The starting design is a minibinder of 89 residues, directed at DNA gyrase subunit A from a bioreactor metagenome. The target sequence may represent just one domain of that protein.

Target: MTDGNQNIIIGTHFGYSVSFDEKDVRDMGRTATGVRGVKLRENDYVVGMDVLKHESEVLIITENGYGKRTAADEYAIKGRGGKGVKTANITEKNGKLVGLTTVSGEEDIMIITDKGVMIRFHADAISQTGRATLGVRLIKLDDDSIVSTMAKVEREEDEEVVAPLNEEVGSEGENSGSEASDAIE

Starting design: PRIILEKNGNRIVATDDGYVAEAAGRRFRLTREELELILAAAERVRAEAPPENGHVFLNLKILIDGSTLYVALSAPGAKFALIRIRRRR

Predicted structure:
């Protein structure tokens, strides 16, 4: 019997990931297996799922248009159930996770806002940052708009692909005016 | 075709000749037994979730990877369900 098992990563709305070897899933019938018993935090839910490969990156998108890529090496591949690791530091600035996928660098990411606006990025143009970071601002949204969903699609080279801003979240609000630009003070 | 479950481009539909999971432009045929397992998991997830604004929001994610279907069903405050269905000939 050829083993077709693969490692799977799942991302949650509150910014956690759980990964498992699919071999650890229990049988649920002749052709099906499944896992229960992993309890999400109250008010949390799954927003994304993909195959986790050693050489790939985990890509996330948040409600307020932030995102990032993080090397798969930063994620636990072993272990199942209730202990996730952070895949993003979720704050009011970036908003909660709306998508998680894996990329190898030859994909595009399509995001769709709650107003129906579609925005397409080359996945490899999105900045890499650490696992438990806020990510970078990819696009500025209107105040009353959020990203509602994302999709991984085949890469295309056309004029409708948008270059992400890749603006790092600084010490906004509490430290405005105390950065290097204000060093004379 | 009749939509049985749908969320953000992930759907399970009934057609004249059976049941199909669809996501990302891919299709995966389901047996009635497999559909019933998915629906039972969905109902358990719904039952575990407290309503939000009078509704239980069920999230459905479908990944079709070759001959394997993965279905994740989740809701706030509930244990999620991950179902794998694999075809062999």
């Amino acid at each position: 019997m050829t083993d077709g098992n693969q490692n799977i990563i799942i991302g949650t709305h509150f910014g956690y990931s759980v990964s498992f070897d699919e071999k650890d899933v229990r049988d649920m019938g002749r052709t099906a297996t499944g896992v229960r018993g992993v309890k999400l935090r109250e008010n949390d839910y799954v927003v994304g799922m993909d195959v986790l490969k050693h050489e790939s990156e985990v890509l996330i998108i948040t409600e307020n248009g932030y995102g990032k890529r993080t090397a798969a090496d930063e994620y636990a591949i072993k272990g199942r159930g209730g202990k996730g690791v952070k895949t993003a530091n979720i704050t009011e600035k970036n908003g909660k996770l709306v998508g998680l996928t894996t990329v190898s660098g030859e994909e595009d990411i399509m995001i769709i806002t709650d107003k129906g606006v579609m925005i397409r990025f080359h996945a490899d143009a999105i900045s890499q940052t650490g696992r438990a970071t806020l990510g970078v601002r990819l696009i500025k949204l209107d105040d009353d708009s959020i990203v509602s969903t994302m999709a991984k699609v085949e890469r295309e080279e056309d004029e409708e692909v948008v270059a992400p801003l890749n603006e790092e979240v600084g010490s906004e609000g509490e430290n405005s005016g105390s950065e290097a630009s204000d060093a004379i003070e | 075709p009749r939509i049985i479950l749908e969320k953000n481009g992930n759907r399970i539909v009934a057609t004249d000749d059976g049941y199909v999971a669809e996501a990302a432009g891919r299709r995966f045929r389901l047996t009635r037994e497999e559909l019933e397992l998915i629906l039972a998991a969905a109902e358990r997830v719904r039952a575990e979730a407290p309503p939000e604004n009078g509704h239980v929001f069920l999230n459905l994610k479908i990944l079709i990877d070759g001959s394997t279907l993965y279905v994740a069903l989740s809701a706030p405050g509930a244990k999620f369900a991950l179902i794998r269905i694999r075809r062999r000939r």

The binder lays its last three strands against the target. Strand 7 makes backbone hydrogen bonds to target Thr31, Thr33 and Val35, while strands 5 and 6 cover target Tyr45 through Val51. From the loop before strand 7, binder Phe80 reaches into a cluster of nonpolar target side chains, and the first helix adds polar contacts. All structures and binding effects described here are computed, and none has been measured.

Each mutant is built from and compared with the reference, the best design up to that point. Substitutions always refer to the binder.

## E33R/N59M/A81L/R86H

Asn59, on strand 5, rests against target Tyr45, and Arg86 pairs its backbone with target Thr31. Helix residue Glu33 grazes target Arg30, and Ala81 grazes target Val35 and Arg36. Predicted affinity decreases sharply. The mutant has no reliable pose, and the loss cannot be assigned to any one substitution.

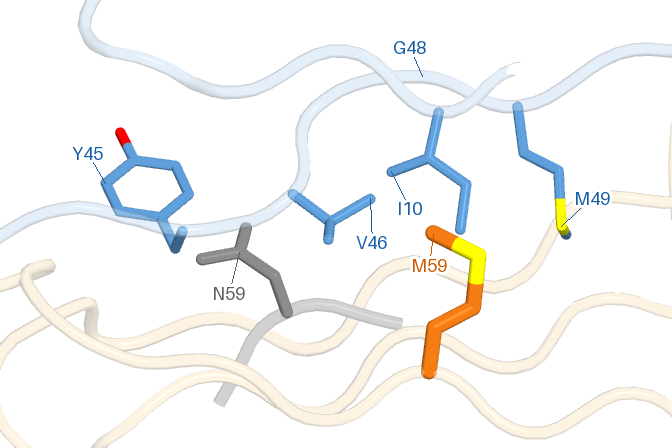
N59M overlaid on the reference pose near target Tyr45 and Val46, with the old side chain gray, the new one orange and target residues blue. Each close-up shows one of several predicted models, with close polar atoms joined by dashes; the description keeps to bonds found in a majority of the models.

## I85V

Ile85, on strand 7, packs against target Ala32. Shortening it is predicted to be harmless but no improvement, so the reference stays. Valine only brushes target Thr31 and Ala32, while binder Leu37 gains contact with target Met28. Both side chains are β-branched and suit a strand, which may explain the tolerance.

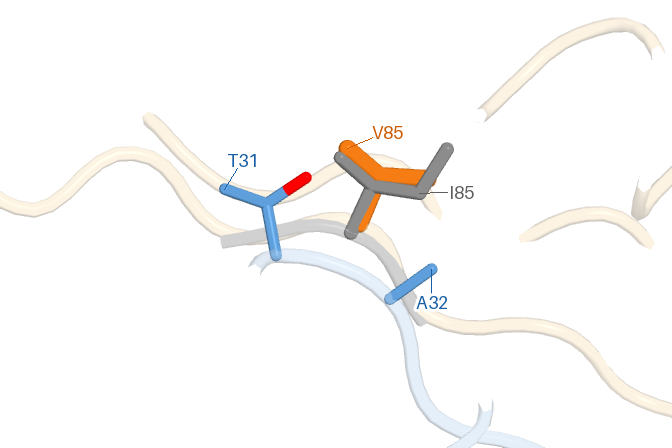
I85V beside target Thr31 and Ala32.

## F80D

The Phe80 ring lies among target Ile10, Phe20, Val38, Leu40 and Val46, and its backbone bonds to target Arg36. Aspartate is predicted to be damaging. No dependable pose emerges, probably because a carboxylate would shed its water in these nonpolar surroundings without finding a compensating partner.

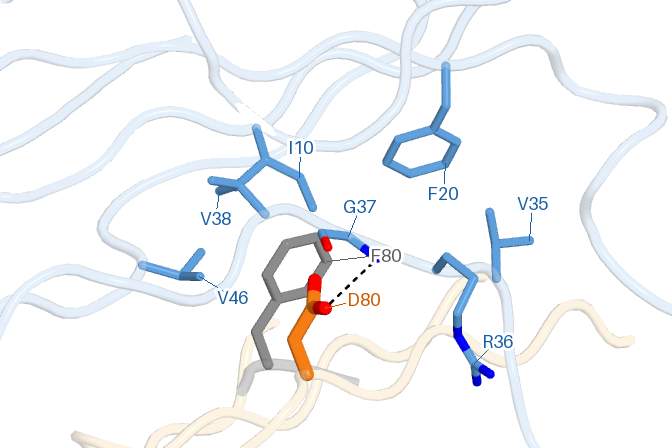
F80D among target Ile10, Phe20, Val38 and Val46.

## P50E/K61H/I85V/R87I

Loop residue Pro50 has no lasting target contact. Lys61, on strand 5, packs against target Val47 and bonds to its backbone. On strand 7, Ile85 touches target Ala32 and Arg87 skims target Thr31. This mutant comes out ahead in the prediction and becomes the reference.

His61 keeps the hydrogen bond and extends its packing to target Val46, while Val85 makes only light contact. Ile87 leans on target Arg30, with which binder Glu34 now forms a salt bridge in place of its bond to target Thr31. Better packing and less positive charge near that arginine may outweigh the approach of Glu50 to the like-charged target Glu42, although the individual contributions are unresolved.

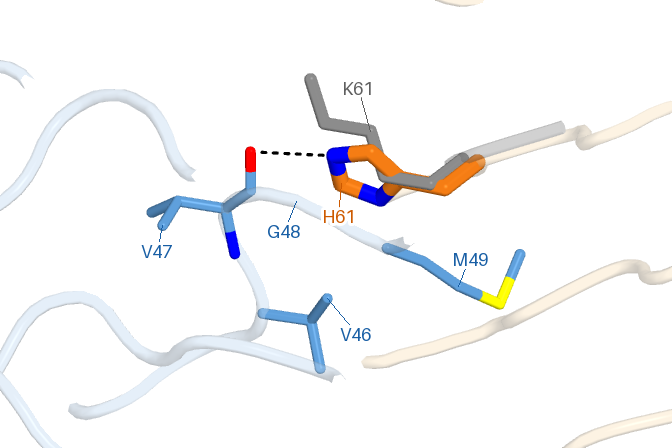
K61H beside target Val46, Val47, Gly48 and Met49.

## A72F/A81E/R84P/R86K

Ala72, on strand 6, touches target Met49, and Ala81 barely reaches target Val35. Arg84 forms a salt bridge with target Glu22, and the backbones of Arg84 and Arg86 pair with target Thr33 and Thr31, respectively. Together the substitutions are predicted to be harmful.

The pose shifts. Phe72 reaches target Ile10 and Val46, and Glu81 bridges to target Arg36, but both backbone pairings and the Glu22 salt bridge disappear. Proline has no amide hydrogen to donate, making it a plausible, though unproven, source of the disruption.

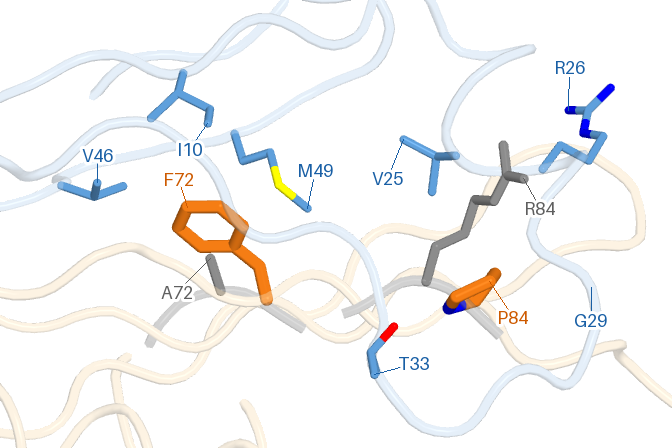
R84P and A72F with target Ile10, Val25, Thr33, Val46 and Met49.

## E50D

Glu50 sits in a loop near target Glu42, another negative charge. With aspartate, predicted affinity decreases. The shorter side chain has no steady target contact, and since withdrawing from a like charge would ordinarily help, the contacts leave this result unexplained.

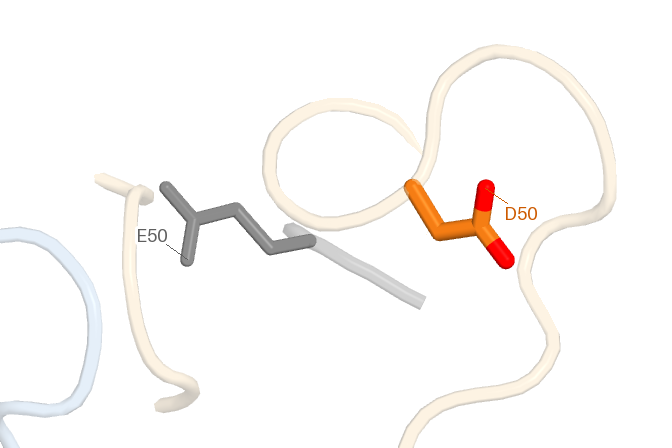
E50D, with the old binder overlaid on the new pose and no target residue close enough to draw.

## L63D/Y70L/R88T

Leu63, on strand 5, lies against target Asp50, and Tyr70, on strand 6, covers target Ile8 and Met49. Near the chain end, Arg88 bridges to target Asp24, packs against Met28 and pairs its backbone with Gly29. The mutant falls far behind in the prediction. It finds no convincing pose, perhaps because it places one acid beside another while giving up an aromatic ring and a salt bridge.

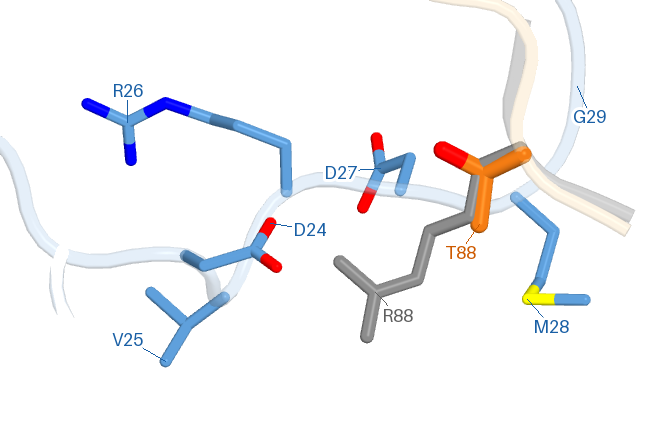
R88T overlaid on the reference pose along target Asp24 through Gly29.

## L30E/L63P/A78T/R84V

In the loops, Leu30 brushes target Arg30 and Ala78 has no stable partner. Leu63 contacts target Asp50, while Arg84 holds target Glu22 by charge and Thr33 through its backbone. The combination is predicted to be severely damaging. Its placement is uncertain. Proline could distort strand 5 and valine cannot form a salt bridge, but neither effect is isolated.

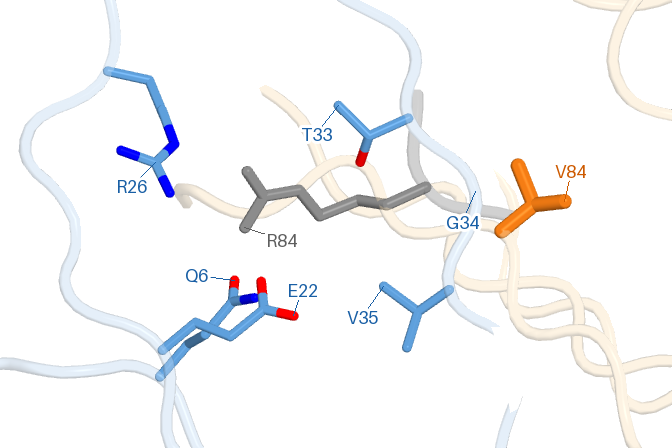
R84V overlaid on the reference pose near target Glu22, Thr33 and Val35.

## K79I

Lys79, in the loop before strand 7, packs against target Lys39. Isoleucine comes out behind in the prediction. It keeps that contact and binder Phe80 gains a backbone bond to target Val38, but binder Leu82 loses target Met49. A small rearrangement of the neighboring nonpolar packing may be responsible.

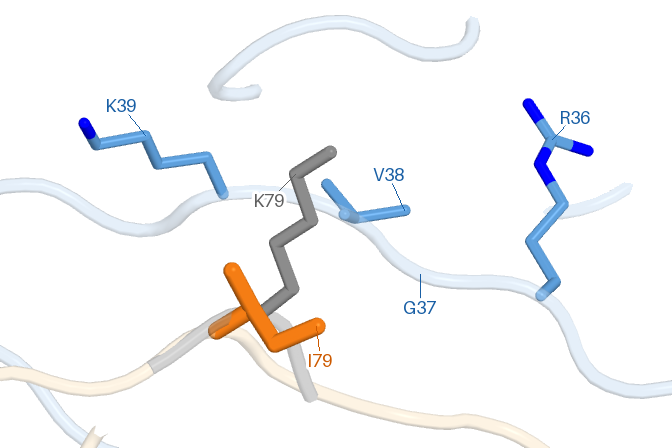
K79I beside target Arg36, Gly37, Val38 and Lys39.

## N59L/P76E/I87V

Asn59 touches target Tyr45, loop residue Pro76 touches target Asn43, and Ile87 touches target Arg30. Predicted affinity drops. Leu59 and Glu76 both pack against target Tyr45, but Val87 no longer holds Arg30, and binder His61 loses its bond to target Val47. These losses, or a looser loop without proline, could account for the decline.

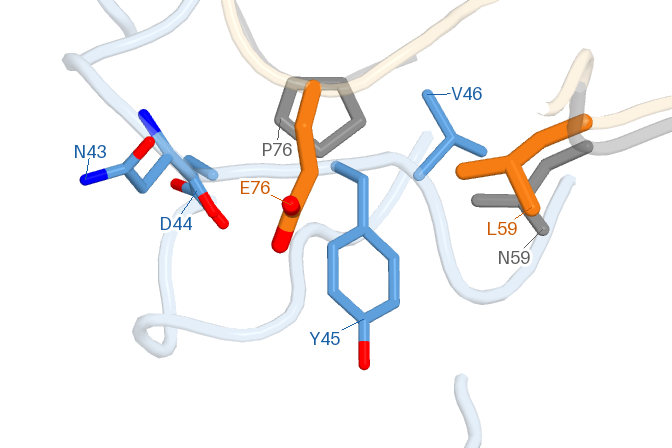
P76E and N59L along target Asn43, Asp44, Tyr45 and Val46.

## L37E

From the first helix, Leu37 packs against target Ala32. The substitution is predicted to be harmful. Glutamate still touches the alanine, but a methyl group offers nothing to a carboxylate, so the same contact probably carries a greater desolvation cost.

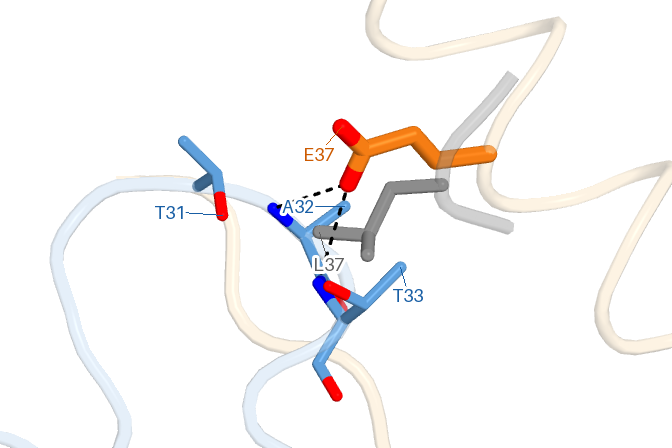
L37E facing target Thr31, Ala32 and Thr33.

## E34I

Glu34, on the same helix, forms the salt bridge with target Arg30. Here predicted affinity decreases. Isoleucine merely grazes target Thr31, and binder Leu37 slips off target Ala32. Binder Arg86 gains a salt bridge with target Glu22, but this apparently does not make up for the helix's lost contacts.

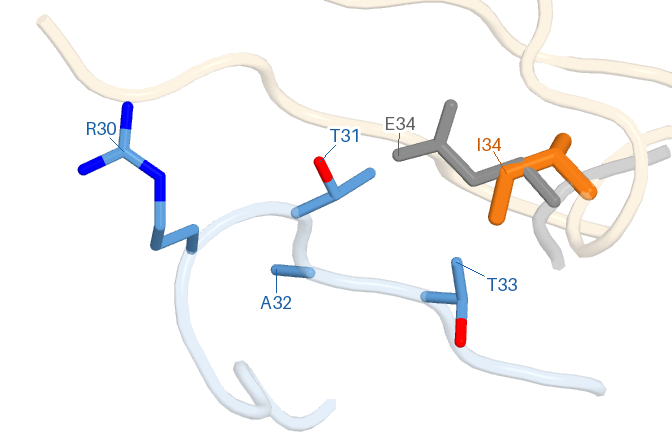
E34I near target Arg30 through Thr33.

## L63M/A72R/R89Q

Leu63 meets target Asp50, Ala72 meets target Met49, and the terminal Arg89 just reaches target Met28. The prediction puts this mutant far behind. No pose can be trusted. A long, charged arginine at the snug, nonpolar site of Ala72 is a likely culprit, though the other substitutions may contribute.

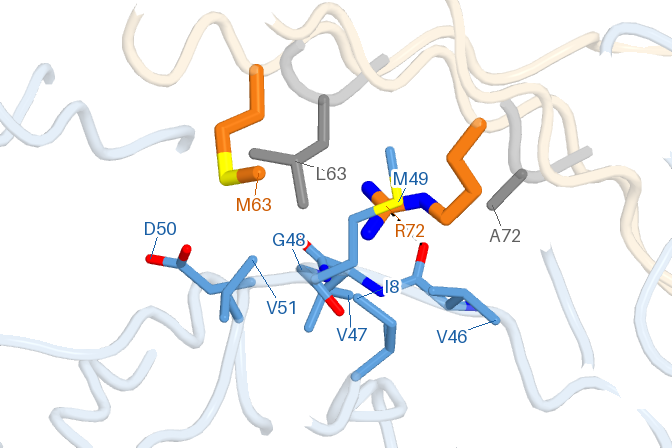
A72R and L63M near target Ile8, Val46, Met49 and Asp50.

## G54N

Gly54 lies in a loop and makes no persistent target contact. Asparagine is predicted to be advantageous, and this mutant becomes the reference.

Asn54 has no steady partner either. Elsewhere, binder Tyr70 replaces Phe80 against target Phe20, Ser74 packs against target Tyr45, and the Gly77 backbone bonds to target Asn43. Binder Glu50 also leaves target Glu42. The benefit seems indirect, perhaps arising from a change in loop shape.

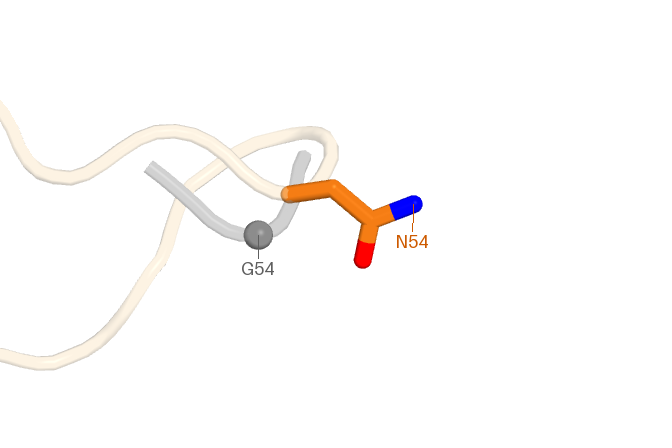
G54N, with no target residue close enough to draw.

## I83F

Ile83, on strand 7, makes slight contact with target Thr33. Phenylalanine is predicted to be tolerated without a gain, and it is not adopted. The ring packs against target Met28 and Thr33, and binder Arg84 bridges to target Asp27, but binder Glu34 stops packing against target Arg30. These changes may roughly cancel.

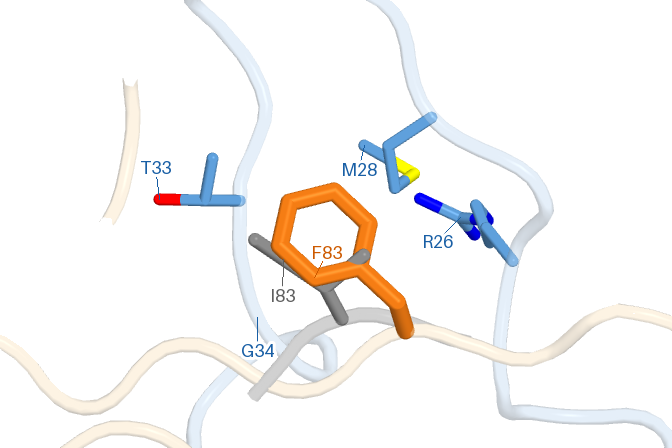
I83F near target Arg26, Met28, Thr33 and Gly34.

## A72V/G77Y/L82M/R88S

Ala72 contacts target Met49, Gly77 bonds to target Asn43, and Leu82, on strand 7, packs against target Phe20 and Val35. Arg88 now only skims target Arg26, Met28 and Gly29. Predicted affinity falls steeply.

Val72 adds target Ile10 and Val46, Met82 retains leucine's partners, Tyr77 turns to target Glu42, and Ser88 touches target Gly29. However, binder His61 loses its bond to target Val47, and Tyr70 leaves target Phe20. Added bulk may displace established contacts even as it creates others.

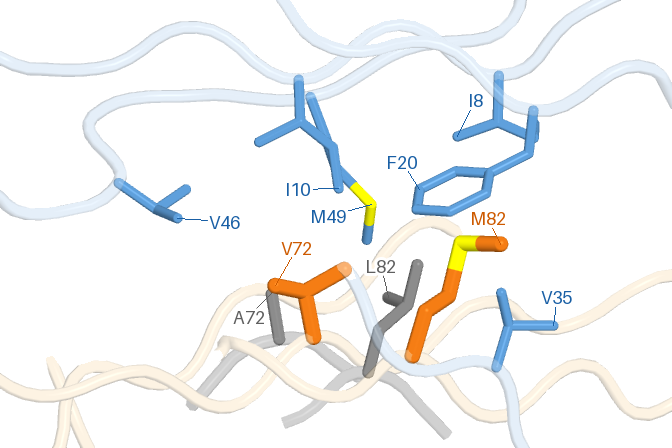
L82M and A72V among target Ile10, Phe20, Val35, Val46 and Met49.

## A75S

Ala75, in the loop after strand 6, brushes target Asp44. Serine proves harmful in the prediction. It only grazes target Asp44 and Tyr45, while the contacts that binder Tyr70, Ser74 and Gly77 gained with G54N vanish and Phe80 returns to target Phe20. In this background, the hydroxyl seems to unsettle the loop.

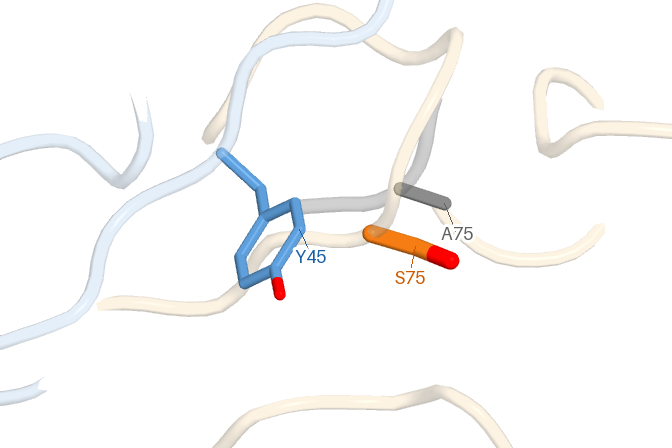
A75S beside target Tyr45.

## A75S/F80L/I83F

Ala75 lightly touches target Asp44, and Ile83 does the same at target Thr33. Phe80 packs against target Ile10, Val38, Leu40 and Val46. Predicted affinity increases greatly, and all three substitutions are kept.

Ser75 and Phe83 make only glancing contacts. Leu80 retains just target Leu40, while binder Leu82 takes over target Ile10 and Val38, and Val85 settles against target Ala32. The smaller nonpolar residue at position 80 may let strand 7 seat more closely. Since neither A75S nor I83F helps alone, F80L probably matters, but it is never tested separately and may depend on its companions.

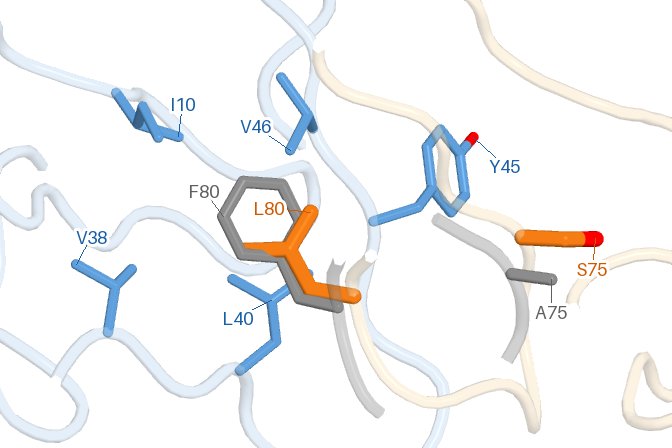
F80L and A75S with target Ile10, Val38, Leu40, Tyr45 and Val46.

## What the target wants

The best design overall carries P50E/G54N/K61H/A75S/F80L/I83F/I85V/R87I. Its interface is modelled with confidence, and its predicted affinity is far above that of the starting design.

Final design: PRIILEKNGNRIVATDDGYVAEAAGRRFRLTREELELILAAAERVRAEAEPENNHVFLNLHILIDGSTLYVALSSPGAKLALFRVRIRR

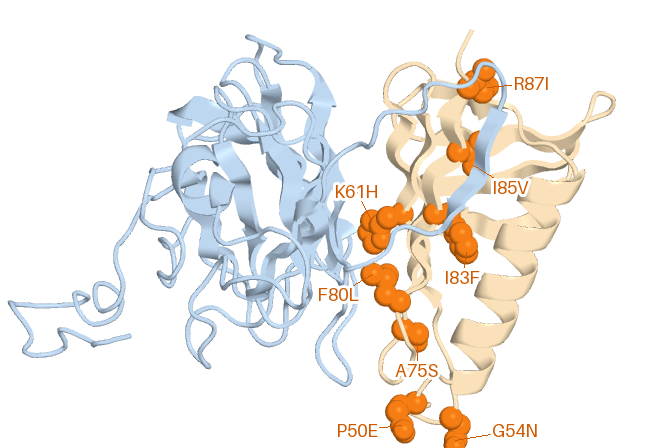
The whole final complex, with the target pale blue, the binder pale orange and side chains that differ from the start shown as orange spheres.

The predictions favor a binder strand whose positions 82, 84, 86 and 88 pair backbones with target Val35, Thr33, Thr31 and Gly29. Beside it, they favor nonpolar cover for target Ile8, Ile10, Phe20, Val38, Leu40 and Met49, supplied by binder Leu63, Tyr70, a small Ala72, Leu80 and Leu82. How these side chains fit together appears to matter more than their size.

Around this core, the preferred arrangement has binder His61 and Ser74 bonding to the backbones of target Val47 and Val46, with Asn59 and Pro76 against target Tyr45. Target Arg30 is met by acidic binder Glu34 and nonpolar Ile87, and target Glu22 by a binder arginine, finally Arg86. Asparagine is preferred to glycine at binder position 54, despite having no steady contact.

The predictions argue against acids at binder positions 37 and 80 and against removing the acid at 34. On weaker evidence, drawn from combined substitutions, they also disfavor proline in the contacting strands and added bulk or charge at position 72.